Engineer: The target is FliS, a flagellar secretion chaperone from Bacillota, and the site is a mostly helical surface. The binder is a nanobody, numbered sequentially rather than by an antibody scheme.

Target sequence: MAANNPYAQYQQNAILNAKPEQLVTLLYNGAVKYTKQADMALEKKDLQAAHNAMVQVQDIITYLQATLNMDYEVSEQLDSLYEYVYNQLLQANLKKDPAILAQVLKIIEELRDTWTEALTKQAGGVQAGVGEADGGTNAG

Starting nanobody: QVQLQESGGGLVQAGGSLRLSCVASGRTFSKKYAVWFRQAPGKERKFVAAILGDEISYAESVKGRFTISRDNAKNTVHLQMNSLKPEDTAVYYCHSHDRETKKVYWGKGTQVTVSS

A model of the two together, with the target as the first chain:
């Protein structure tokens, strides 16, 4: 599954956009955290907590979207993905639909994992093989 | 619309301290995250610190010397800057966005000058 990461093309976005790694890491980790909190709140039927958590995820996603450097083609694709996530969060919140939220969580976790893997390869250097299971997230 | 107002800059000797504040307003202003950037003359804006809920991240160059905090009741973010160095000289900006319009906003900035 990791070797066939459908979001691998977005690793280059982090490098090309030169965003501070500490900020992006904070935001992706937060997006995962609050999406999980929203899911737990829906399970407990705490609709206000679910609403608040989903809005927080939307804050994070729209910040990432608004700060893209649109000079790069990959940023256009990532912009579309962030827009999709935003709209799916809106629908999940309107419908209180845990199935939509689960789809959102999977996307955000893959984005976070793709980002983290890119940082590890860049920081480690020596692990250039990316050999986990079947060659990692991308050739780059 | 979102409006951001920084304050607390000034001239200080190396080793000194300053406390910056940023007051934000707007209908869709996020109350859980805030970011500080700085821009030295002729340089690009650089990340300084961010807070998201109870999680905090710092640029390596300021870690241990700067502290970010947020007063949600006052919609105010603070940046406590200790052990200041001449290389900290910059205009400091707080930075936000409007969730609904997805527009990015920068304050006017506050000048920090650290003399040798």
């Amino acid at each position: 599954m990791a070797a066939n990461n459908p979001y691998a093309q977005y690793q280059q976005n982090a490098i090309l956009n030169a965003k501070p790694e500490q900020l992006v890491t904070l935001l992706y980790n937060g997006a995962v955290k609050y999406t999980k909190q929203a899911d737990m709140a829906l399970e407990k039927k705490d609709l206000q907590a679910a609403h608040n958590a989903m809005v927080q995820v939307q804050d994070i996603i729209t910040y990432l979207q608004a700060t893209l450097n649109m000079d790069y083609e990959v940023s256009e694709q990532l912009d579309s993905l962030y827009e999709y996530v935003y709209n799916q969060l809106l629908q999940a919140n309107l419908k209180k639909d845990p199935a939509i939220l689960a789809q959102v969580l999977k996307i955000i976790e893959e984005l976070r994992d793709t980002w983290t893997e890119a940082l590890t390869k860049q920081a480690g250097g020596v692990q250039a093989g990316v050999g986990e299971a079947d060659g990692g997230t991308n050739a780059g | 619309q979102v409006q951001l107002q920084e304050s607390g800059g000034g001239l200080v000797q190396a080793g000194g301290s300053l406390r910056l504040s940023c007051v934000a307003s707007g209908r869709t202003f996020s109350k859980k995250y805030a970011v500080w950037f700085r821009q030295a003359p002729g340089k690009e804006r650089k990340f300084v610190a961010a807070i998201l809920g109870d999680e905090i991240s710092y640029a390596e160059s300021v870690k241990g010397r700067f502290t970010i905090s947020r007063d949600n009741a006052k919609n105010t973010v603070h940046l406590q800057m200790n052990s200041l160095k001449p290389e900290d000289t910059a205009v400091y900006y707080c930075h936000s966005h409007d969730r609904e319009t997805k527009k990015v906003y920068w304050g006017k900035g506050t000048q920090v000058t650290v003399s040798s």

How do they meet?

Analyst: Every structure and outcome here is a computed prediction, untested by experiment. The binder's CDR2 and nearby framework cover a hydrophobic patch around target L23 and L26. CDR1 and CDR3 converge on the target helix carrying Q56, D59, T62 and Y63. Each step is compared with the baseline, the best design so far.

Engineer: What does S30→R/L52→M do?

Analyst: It gives a predicted loss. In CDR1, S30 hydrogen-bonds to target D59, while arginine finds no lasting partner. In CDR2, methionine keeps leucine's contacts with target L26 and I60 but trades Y34 for L27. Either substitution could be responsible, and neither is kept.

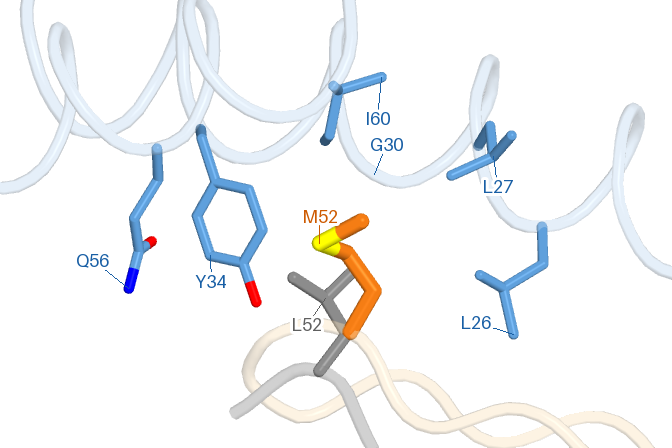
L52→M is shown among target L26, L27, G30, Y34, Q56 and I60, with the old side chain gray, the new one orange and target residues blue. Only one of the repeated predictions is pictured each time, with dashes for its possible hydrogen bonds; the text follows the consensus of the predictions, so the two can differ.

Engineer: And G53→T, in CDR2?

Analyst: That is also a predicted loss. Glycine only grazes target Y34, whereas threonine hydrogen-bonds to it, and the binder shifts its pose. A side chain here may be hard to accommodate, even with a new bond.

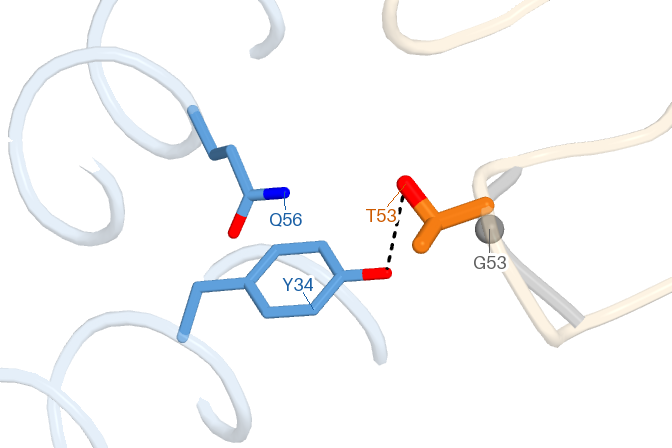
G53→T is shown with target Y34 and Q56.

Engineer: How does I56→T fare?

Analyst: It brings a predicted gain and becomes the baseline. Both side chains at this CDR2 position merely brush target L26, so the contacts don't explain the improvement.

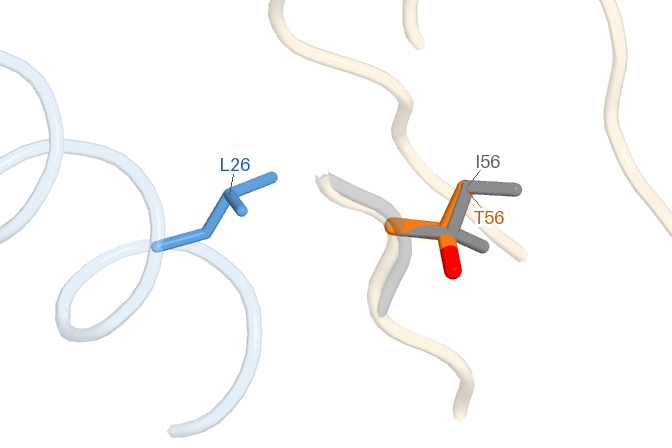
I56→T appears beside target L26.

Engineer: What about G53→N?

Analyst: A loss is predicted, so glycine stays. Like threonine, asparagine adds a hydrogen bond to target Y34. The two results suggest that the loop needs glycine's small size or backbone freedom more than that bond.

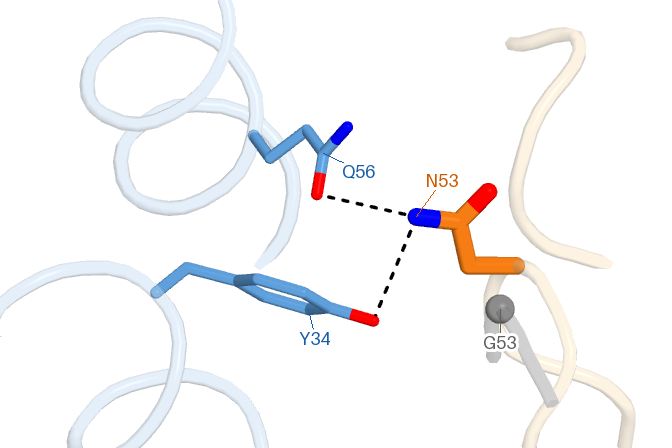
G53→N is drawn with target Y34 and Q56.

Engineer: What happens with K31→F in CDR1?

Analyst: The step ends in a predicted loss. Neither residue holds a steady contact with the target, but the neighbouring binder S30 loses its hydrogen bond to target D59. The cost may therefore be indirect, through a disturbed loop.

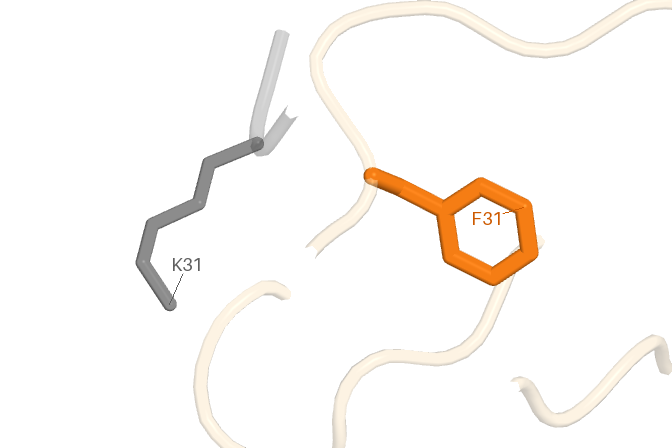
K31→F is shown with no target residue close enough to draw.

Engineer: And Y33→E, in the same loop?

Analyst: That produces a large predicted loss. Glutamate still lies against target Y63, as tyrosine does, but puts a negative charge near target D59. The pose moves, and binder F47 and L52 lose touch with target L23 and Y34, respectively. Repulsion between the two acids is a likely cause.

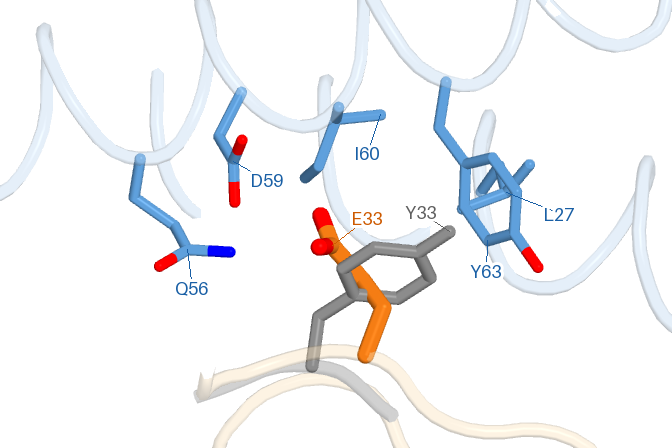
Y33→E sits among target L27, Q56, D59, I60 and Y63.

Engineer: What comes of S57→A in CDR2?

Analyst: A predicted gain, and it is carried forward. Alanine gives up serine's hydrogen bond to the backbone of target Q22 but still rests against Q22 and L26. A hydroxyl pays a price for leaving water, so a small nonpolar group may suit this spot better.

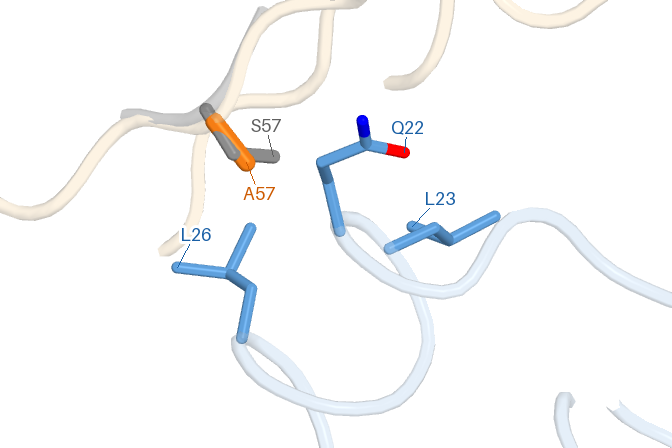
S57→A is shown by target Q22, L23 and L26.

Engineer: How about Y33→L/E55→D?

Analyst: Together they yield a predicted gain, and both join the baseline. Going into this step, binder Y33 touches target L23, L27 and Y63; leucine retains L27 and Y63. In CDR2, E55 scarcely meets target L26 and K33, while the shorter aspartate forms a salt bridge with K33.

Elsewhere, the backbone of binder K31 gains a hydrogen bond to target Q56, and binder R99 loses its salt bridge to target D59. Hydrophobic fit and better charge pairing could both help, but their contributions can't be separated.

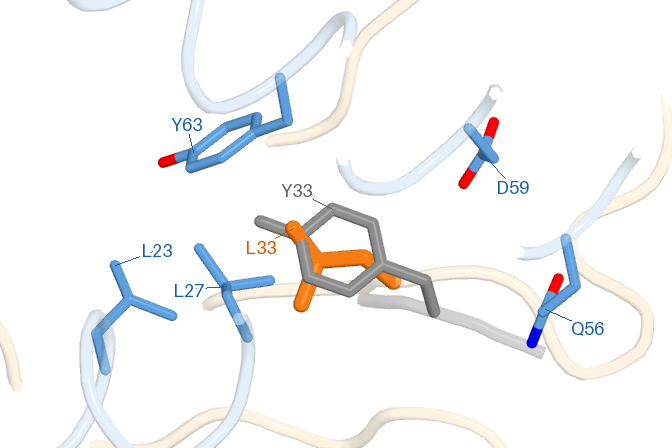
Y33→L is drawn amid target L23, L27, Q56, D59 and Y63.

Engineer: In CDR3, what does H97→V do?

Analyst: The prediction is essentially unchanged, so the baseline stands. Valine keeps contact with target T62 and Y63 but lacks histidine's hydrogen bonds to T62 and the D59 backbone. Binder K32 and R99 gain salt bridges to target D59, which may compensate.

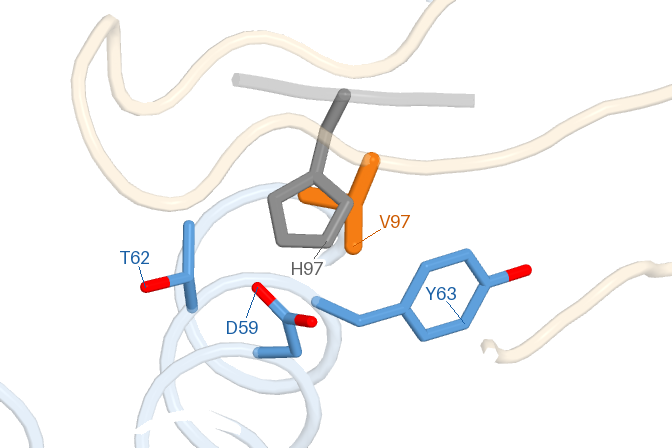
H97→V appears with target D59, T62 and Y63.

Engineer: And V35→I/Y58→R?

Analyst: They come out about level and aren't adopted. In CDR1, isoleucine keeps valine's contact with target L23 and also reaches Y63. In CDR2, position 58 only skims target Q22 with either side chain. The added contact brings the pair no evident advantage.

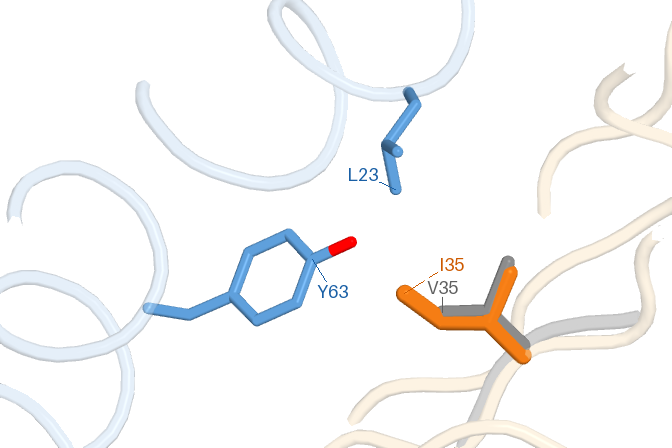
V35→I is shown with target L23 and Y63.

Engineer: What about K32→N/V35→L?

Analyst: Again there is no clear predicted change, and the baseline holds. Leucine likewise spans target L23 and Y63, while asparagine largely withdraws from lysine's contact with target D59. The effects could cancel, or both could be small.

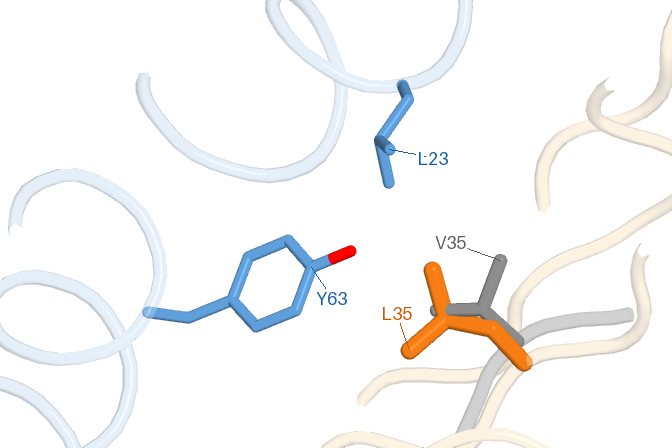
V35→L lies beside target L23 and Y63.

Engineer: How does K31→Q turn out?

Analyst: It is roughly neutral, so lysine remains. The hydrogen bond to target Q56 survives, as it comes from the binder's backbone, which glutamine supplies equally well.

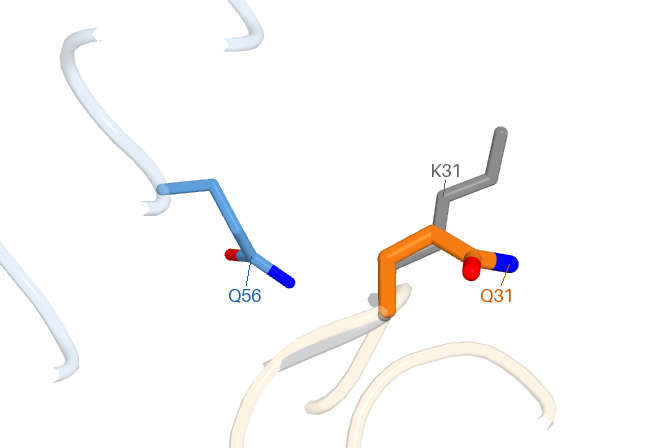
K31→Q is drawn near target Q56.

Engineer: What follows from Y58→T/K102→G?

Analyst: Neither a gain nor a loss is predicted, and the pair is set aside. Position 58 stays at the fringe of target Q22. In CDR3, glycine surrenders lysine's contacts with target T62 and Q65 and its salt bridge to E83. New salt bridges from binder K32 and R99 to target D59 may offset that.

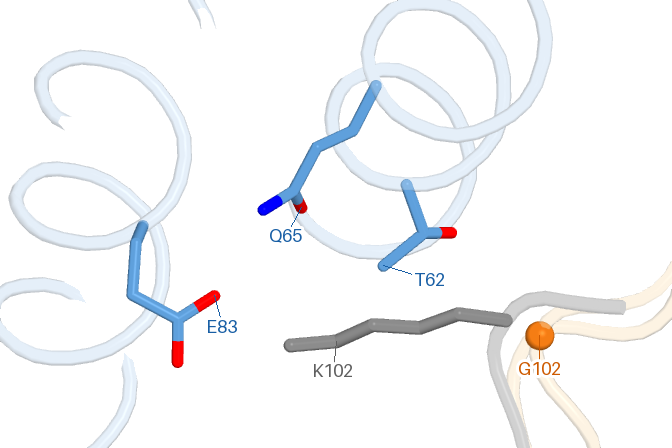
K102→G is shown with target T62, Q65 and E83.

Engineer: And H97→F/R99→A?

Analyst: The result about matches the baseline, which stays. Phenylalanine drops histidine's hydrogen bonds and lies against target T62, Y63 and A66. Alanine keeps arginine's contact with target D59 but no longer reaches V55 or Q58. These CDR3 positions appear to tolerate quite different chemistry.

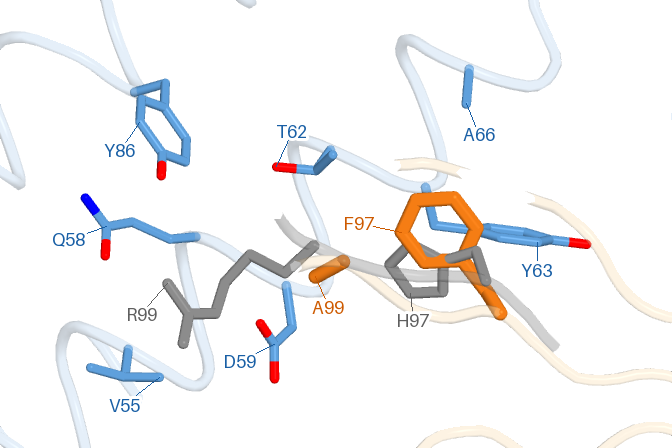
H97→F/R99→A appears among target V55, Q58, D59, T62, Y63, A66 and Y86.

Engineer: What does H97→Y do alone?

Analyst: It makes little predicted difference, so histidine is retained. Tyrosine hydrogen-bonds to target T62 and its backbone and touches Y63 and A66, but leaves D59. Every residue tried here contacts target T62 and Y63, which may matter more than any particular hydrogen bond.

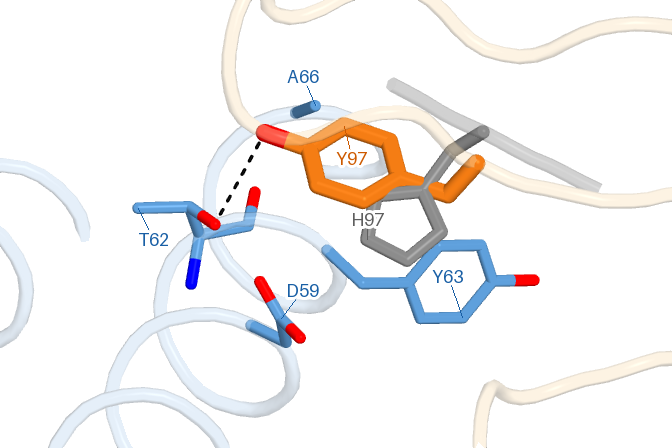
H97→Y is shown with target D59, T62, Y63 and A66, the old binder overlaid on the new pose.

Engineer: How about D55→F in CDR2?

Analyst: It leads to a predicted loss. Phenylalanine settles against target L26, G30 and K33, but aspartate's salt bridge to K33 disappears. The broader nonpolar contact apparently fails to replace the charge pair, and aspartate stays.

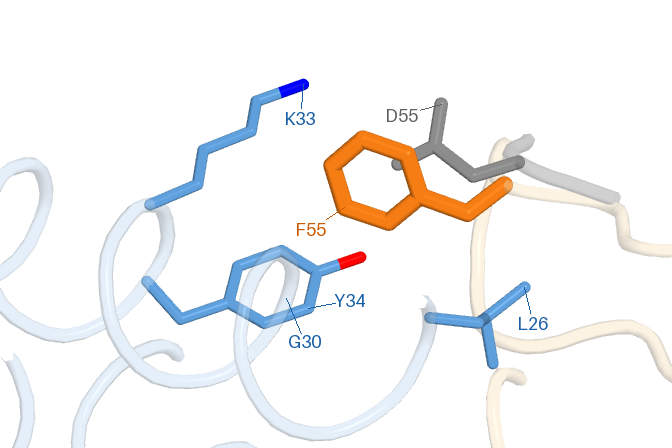
D55→F is drawn with target L26, G30, K33 and Y34.

Engineer: And R27→L/A59→P?

Analyst: The prediction hardly moves, and neither is kept. Binder position 27, in CDR1, has no stable target contact before or after. Binder position 59, in CDR2, only grazes target Q22 either way. Both seem peripheral.

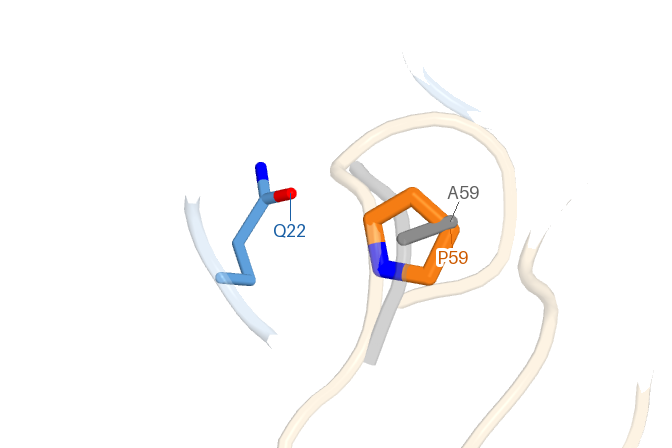
A59→P appears near target Q22, with the old binder overlaid on the new pose.

Engineer: Which design is best overall?

Analyst: The one carrying Y33→L/E55→D/I56→T/S57→A. It shows a large predicted gain over the start, and its interface is modelled with confidence.

Final nanobody: QVQLQESGGGLVQAGGSLRLSCVASGRTFSKKLAVWFRQAPGKERKFVAAILGDDTAYAESVKGRFTISRDNAKNTVHLQMNSLKPEDTAVYYCHSHDRETKKVYWGKGTQVTVSS

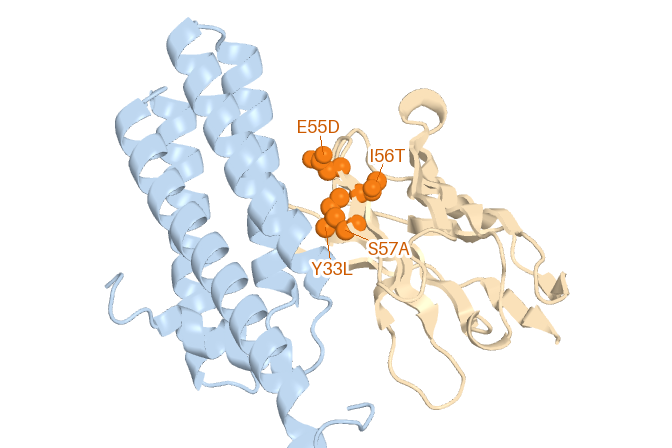
The whole final complex shows the target in pale blue and the binder in pale orange, with side chains that differ from the start as orange spheres.

Engineer: So what does this target want from a binder?

Analyst: The predictions favor a hydrophobic centre with suitable polar partners around it. Binder L33 meets target L27 and Y63, binder V35 and F47 cover target L23, and binder L52 fits against target L26, Y34 and I60. Binder H95 hydrogen-bonds to target Y63, although no step tests H95 or F47.

In CDR2, they favor glycine at 53, threonine at 56 and a small nonpolar alanine at 57. They also favor aspartate at 55, facing target K33, though its gain comes jointly with leucine at binder position 33. CDR3 looks more permissive: histidine, valine or tyrosine at 97 can cover target T62 and Y63, and the long basic side chains at binder 99 and 102 seem replaceable in the combinations tried.

The predictions argue most strongly against an acid at binder position 33, close to target D59. They also disfavor phenylalanine at binder 31 or 55, and giving up binder G53 for an extra hydrogen bond.